How do you grip a protein surface where greasy side chains sit among charged ones, spread across helices, loops and strands? Covering the first kind is generally favorable, while taking water away from the second carries a cost. That is the problem at this site on adenylosuccinate synthase from Brachyspira.

Here is the target: MKKTKKIAHSDLCFLTAQYFLKSAALIEYKSMLVNESPDILMFDCYSNTTLFEIKTDKQDFKQDLLKPHRIPYKLDSKNRIKTFKPSLGANRYYVCIEGLIKEEDLPMGWGLIYYYDNGSFKIIKKSSVFKIDKGMENRLLINALRKIKCGKDSNILIRDYKEYEKD

And here is our starting design, an 85-residue minibinder: SKENYDPKEVDALFEGYKRAKKLMEKLEAAIENGDSSQLDEIKKEREELAEYVENIPVKTSKEHKKNVEFLVKVVGILIDALEAQ

Predicted structure:
Amino acid sequence: MKKTKKIAHSDLCFLTAQYFLKSAALIEYKSMLVNESPDILMFDCYSNTTLFEIKTDKQDFKQDLLKPHRIPYKLDSKNRIKTFKPSLGANRYYVCIEGLIKEEDLPMGWGLIYYYDNGSFKIIKKSSVFKIDKGMENRLLINALRKIKCGKDSNILIRDYKEYEKD
Amino acid sequence: SKENYDPKEVDALFEGYKRAKKLMEKLEAAIENGDSSQLDEIKKEREELAEYVENIPVKTSKEHKKNVEFLVKVVGILIDALEAQ
Repeated sequence: MKKTKKIAHSDLCFLTAQYFLKSAALIEYKSMLVNESPDILMFDCYSNTTLFEIKTDKQDFKQDLLKPHRIPYKLDSKNRIKTFKPSLGANRYYVCIEGLIKEEDLPMGWGLIYYYDNGSFKIIKKSSVFKIDKGMENRLLINALRKIKCGKDSNILIRDYKEYEKD
Repeated sequence: SKENYDPKEVDALFEGYKRAKKLMEKLEAAIENGDSSQLDEIKKEREELAEYVENIPVKTSKEHKKNVEFLVKVVGILIDALEAQ
């Protein structure tokens, strides 16, 4: 079936991760260990990270920008500006079909990638470098190891925490 | 998580967000350069923005409105920082 100007969110997530894959990607990965649920968190072999947020609808993009986690500033108890809040992804991109999001509408420092009907991607604006929470990123990787078949053959052991302890 | 927000409210608040973002970018550059030459114009733009956001009627987007109001507060704090230089 030909997909012109419409693509399912999960399909674009996977295509994006595939196209930009470096060493590893967590795709639509949810964990109770962190307070952020990125569409894609990509790791290179030096543990540098790229966060991709996939938008297939302009209203979803607008609503996402209005949420507090997209605000780059924190205030202290005396209403003074603190440093930029660390989060996931040293580089951060919105990914959408061509033209859905304009550069002028991006949050500060975020990059933009367009997906085209011919299946290609193009970086429209490069991301700045964000302050990251490496501890949160590591916790996601550790949690993801539970999905990998581990043991003597893999030389990887991971402790299986009971789900009851999370509740 | 998808919620049922009124697109008209979201669009109006998104305009407020864009105006706040533009002012924050101007202020951060001005603070870095120590250039207060546009301070009065920026103050006027912030006042107009604050009134614009305050007057947006919201039924479904109260949380979003509070977040945009927070951004307008950040603009005010950046104005104070520039003025203090």

The binder meets the target mainly through its first and third helices. We compare each variant with the parent, meaning the best design up to that point. All the structures and binding effects I describe are computed, and none is measured in a laboratory.

## Variant 1: Phe14Gln

We begin on helix 1 with Phe14Gln, and the predicted effect is negative. The parent's phenylalanine nestles among the target's Phe61, Lys62, Leu65 and Asp105. With glutamine, the binder cannot be placed reliably, so we can only infer that a polar amide is a poor substitute for the ring.

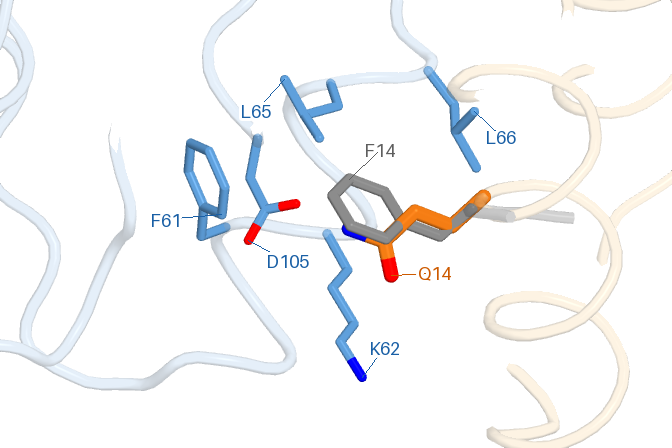
Phe14Gln, with the old side chain gray, the new one orange, and target residues Phe61, Lys62, Leu65, Leu66 and Asp105 blue. These views use one predicted model apiece and draw its polar contacts as dashes; some don't hold up in repeat predictions, and the text doesn't count them.

## Variant 2: Asp11Trp

One turn earlier, Asp11Trp has a strongly negative predicted effect. Aspartate forms a salt bridge with the target's Lys62, whereas the variant yields no trustworthy bound arrangement. Tryptophan removes the charge and adds bulk, and either could be responsible.

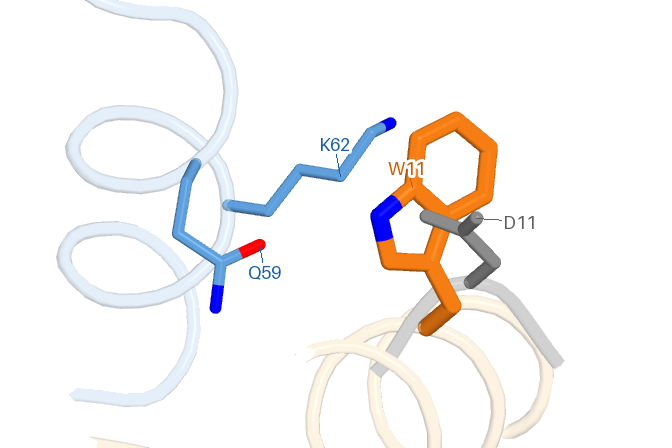
Asp11Trp beside the target's Gln59 and Lys62.

## Variant 3: Phe14Met

For Phe14Met, the predicted effect is negative. We give up the ring that lies against the target's Phe61 and Leu65, and again the binder's placement is uncertain. Since methionine is hydrophobic too, the position seems to need shape as well as greasiness.

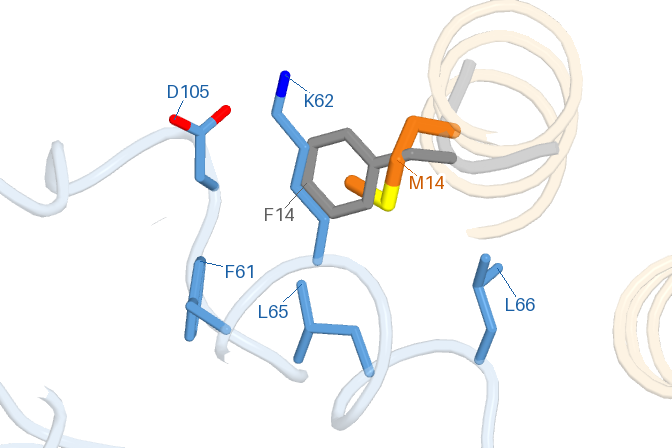
Phe14Met among target residues Phe61, Lys62, Leu65, Leu66 and Asp105.

## Variant 4: Leu71Ile

Over on helix 3, Leu71Ile is predicted to be about neutral. Either isomer rests on the target's Ile71, which happens to share its number. Similar chemistry apparently does a similar job, and we keep leucine.

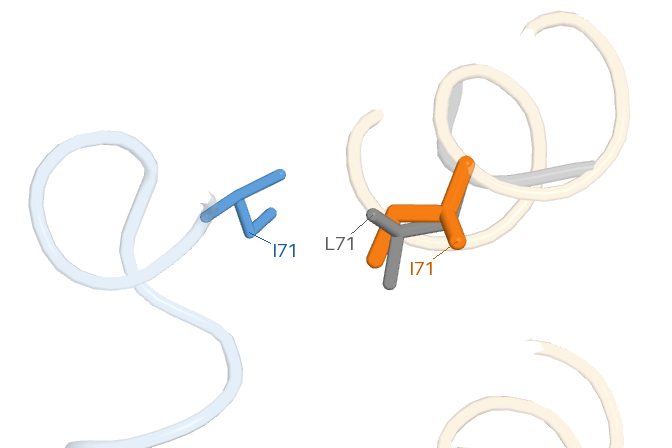
The binder's Leu71Ile next to the target's Ile71.

## Variant 5: Tyr17Trp

Now take Tyr17Trp, on helix 1, where the predicted effect is positive. Tyrosine leans on the target's Leu65, and tryptophan extends that contact to Leu66 and Pro107. The broader nonpolar coverage probably outweighs the lost packing between binder Lys21 and target Leu106. This variant becomes the parent.

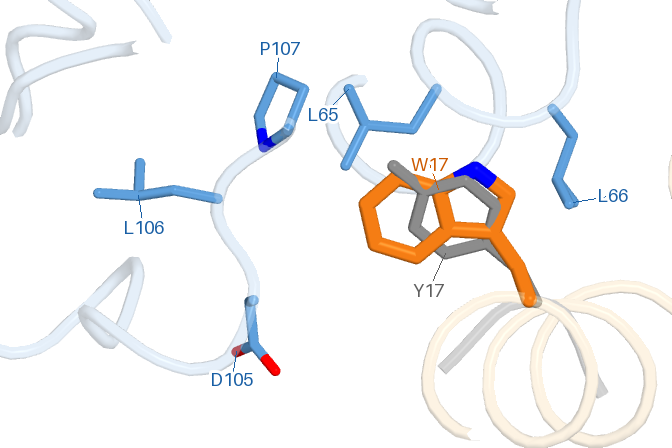
Tyr17Trp with target residues Leu65, Leu66, Asp105, Leu106 and Pro107.

## Variant 6: Pro7Asn

Pro7Asn, near the start of helix 1, comes out negative in the prediction. Proline only grazes the target's Gln59, while asparagine lies against it and makes a hydrogen bond. The added contact does not explain the setback, and proline stays.

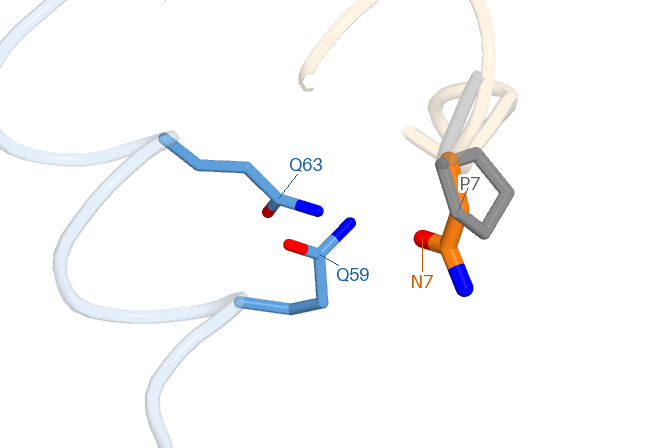
Pro7Asn near the target's Gln59 and Gln63.

## Variant 7: Leu71Tyr

Back on helix 3, Leu71Tyr gives a positive predicted effect. Tyrosine keeps leucine's contact with target Ile71 and also reaches target Tyr73. Meanwhile, binder Trp17 gains a hydrogen bond to the backbone of target Leu65 and binder Lys21 meets target Pro107, although binder Asn67 leaves target Ile71. The ring's longer reach is a plausible cause, and we carry it forward.

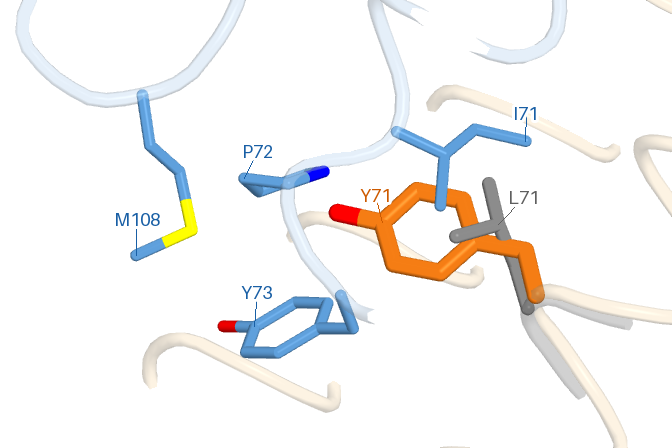
Leu71Tyr with the target's Ile71, Pro72, Tyr73 and Met108.

## Variant 8: Asn67Ser

A turn away on that helix, the predicted effect of Asn67Ser is positive. Both side chains hydrogen-bond to the backbone of target Leu66, but packing shifts from the target's Pro68 to its Ile71. Perhaps the shorter residue makes the same bond with an easier fit.

Elsewhere, binder Trp17 and Glu28 lose their hydrogen bonds to the target, and binder Lys18 stops resting on target Asp105. Even so, this is our new parent.

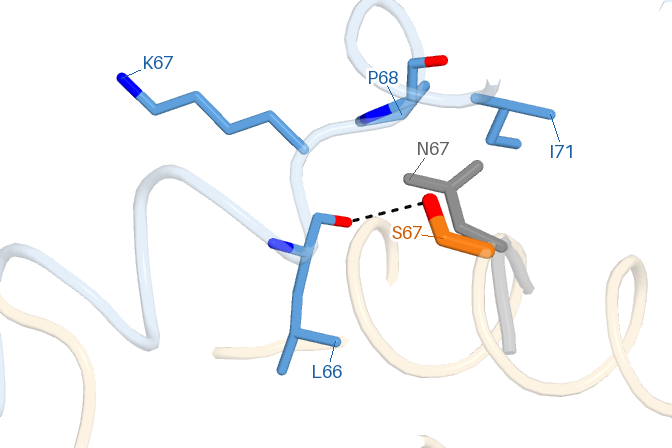
Asn67Ser alongside target residues Leu66, Lys67, Pro68 and Ile71.

## Variant 9: Trp17His

With Trp17His on helix 1, the prediction turns sharply negative. In this parent, tryptophan spans the target's Leu65, Leu66, Asp105, Leu106 and Pro107. Histidine merely brushes the target's Leu65, Leu66 and Ile71, suggesting that its smaller, more polar ring cannot fill the space.

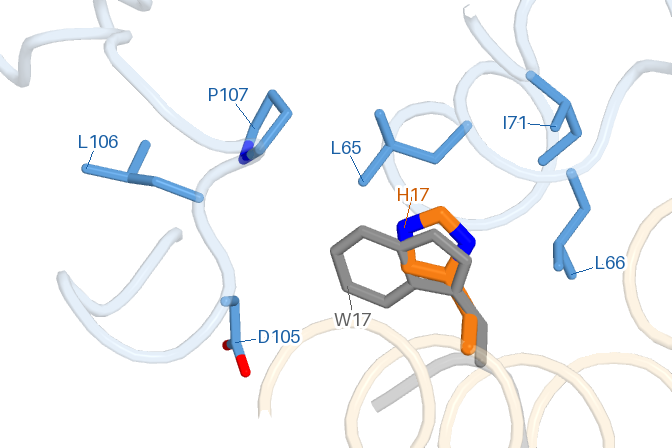
Trp17His amid target residues Leu65, Leu66, Ile71, Asp105, Leu106 and Pro107.

## Variant 10: Pro7Asp

Pro7Asp has an essentially neutral predicted effect, so the parent stands. Like asparagine, aspartate replaces proline's glancing contact with packing and a hydrogen bond to target Gln59. Its charge may suit the start of a helix better than asparagine does, though the two variants have different parents.

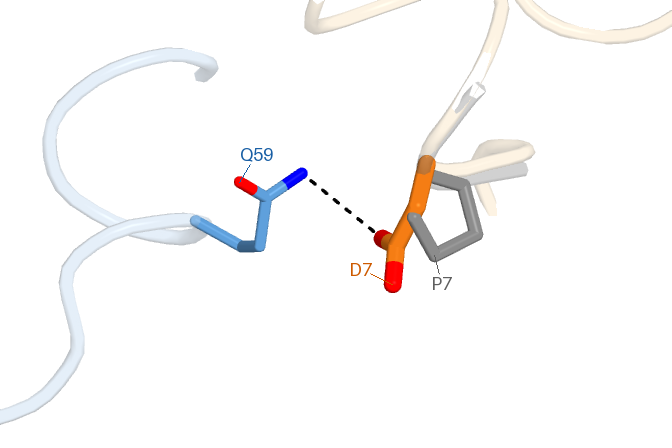
Pro7Asp and the target's Gln59.

## Variant 11: Tyr5Pro

In the loop before helix 1, Tyr5Pro is also roughly neutral in the prediction. Proline sits against target Gln63 just as tyrosine does, so the aromatic ring appears dispensable here. The substitution is not kept.

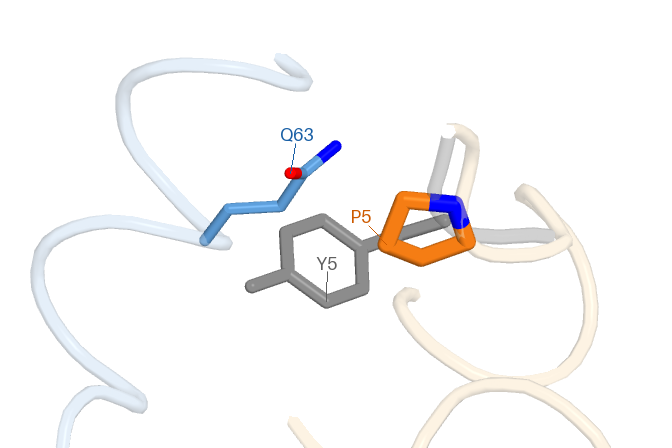
Tyr5Pro beside the target's Gln63.

## Variant 12: Leu78Trp

Late in helix 3, Leu78Trp produces a large negative predicted effect. Leucine and tryptophan both touch target Ile81, so the contacts offer no explanation. The bigger side chain may simply be hard to accommodate.

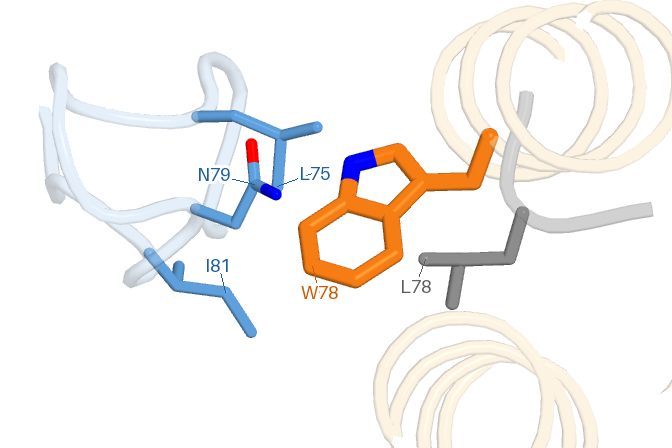
Leu78Trp with target residues Leu75, Asn79 and Ile81.

## Variant 13: Val68Trp

Consider Val68Trp, also on helix 3: its predicted effect is strongly negative. Valine skims target Leu66, whereas tryptophan finds no consistent partner on the target. Other contacts shift, with binder Phe70 reaching target Lys74 and binder Lys21 leaving target Met108. The bulk may disturb how the helices sit.

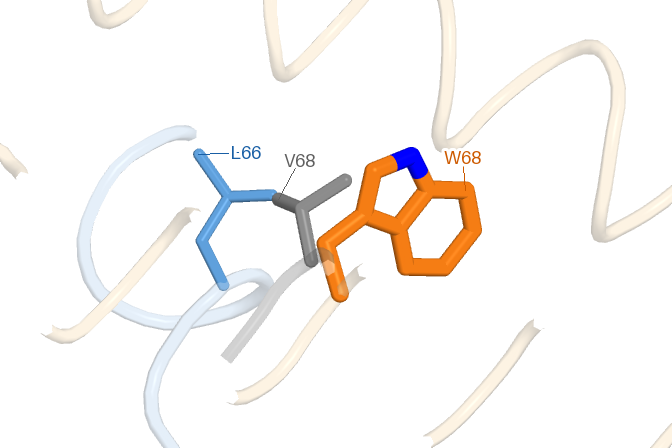
Val68Trp near the target's Leu66.

## Variant 14: Phe14Tyr

Phe14Tyr adds a hydroxyl group, and the predicted effect is sharply negative. The ring retains the target's Lys62 and Leu65 but loses Phe61 and Asp105, while binder Trp17 parts from target Leu106. Taken with glutamine and methionine, this suggests a snug site suited to an unadorned phenyl ring.

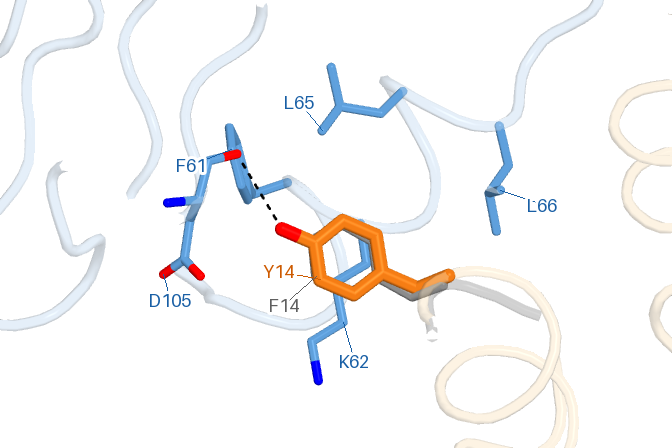
Phe14Tyr among the target's Phe61, Lys62, Leu65, Leu66 and Asp105.

## Variant 15: Met24Gln

Farther along helix 1, Met24Gln is predicted to have a strongly negative effect. Methionine lies against target Tyr73; glutamine instead hydrogen-bonds to it and rests on target Met108. Binder Tyr71 also loses target Tyr73, and binder Trp17 loses target Leu106. The new bond apparently cannot repay the lost nonpolar packing.

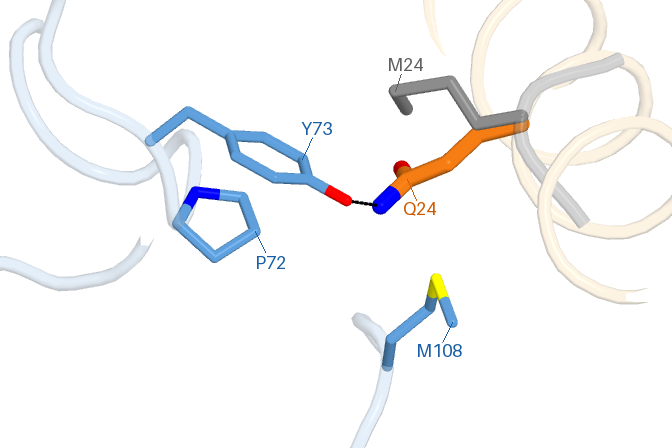
Met24Gln with target residues Pro72, Tyr73 and Met108.

## Variant 16: Asp11Glu

Asp11Glu lengthens the side chain by one carbon, with a large negative predicted effect. The salt bridge to target Lys62 survives, but the hydrogen bond that this parent's aspartate makes to target Gln59 disappears. Despite some gains elsewhere, binder Val10 and Trp17 lose contact with target Lys62 and Leu106, respectively. Charge alone seems insufficient, and a short side chain probably matters.

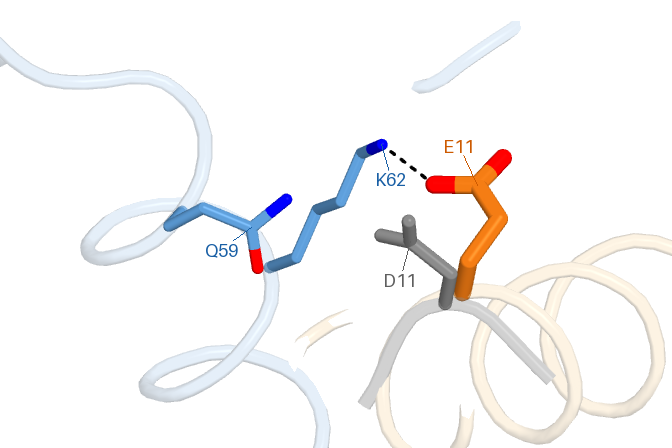
Asp11Glu beside target residues Gln59 and Lys62.

## What this target asks of a binder

Our best design carries Tyr17Trp/Asn67Ser/Leu71Tyr. Relative to the start, the combined predicted effect is strongly positive, and the interface is modelled with confidence.

Here is its sequence: SKENYDPKEVDALFEGWKRAKKLMEKLEAAIENGDSSQLDEIKKEREELAEYVENIPVKTSKEHKKSVEFYVKVVGILIDALEAQ

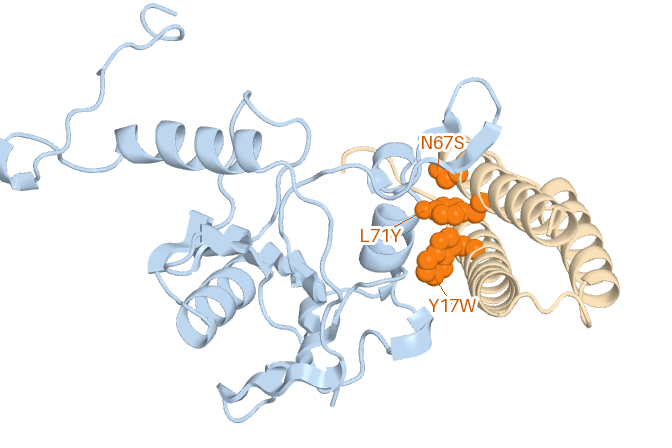
The whole final complex, with the target pale blue, the binder pale orange, and the side chains that differ from the start as orange spheres.

On binder helix 1, the predictions favor phenylalanine at 14, against the target's Phe61 and Leu65, and tryptophan at 17, bridging from the target's Leu65 to Pro107. They also prefer a short acid at 11, for target Gln59 and Lys62, and nonpolar methionine at 24, for target Tyr73.

On helix 3, they favor a small hydrogen-bond donor at 67, facing the backbone of target Leu66, and tyrosine at 71, across the target's Ile71 to Tyr73 loop. At 78, leucine suits target Ile81.

The same predictions advise against tryptophan at binder positions 11, 68 and 78, and against trading the packing at 14, 17 or 24 for polarity. They show no gain from the substitutions tried at 5 and 7. Above all, they favor side chains matched to the space available, because even an extra hydroxyl at 14 or an extra carbon at 11 is costly.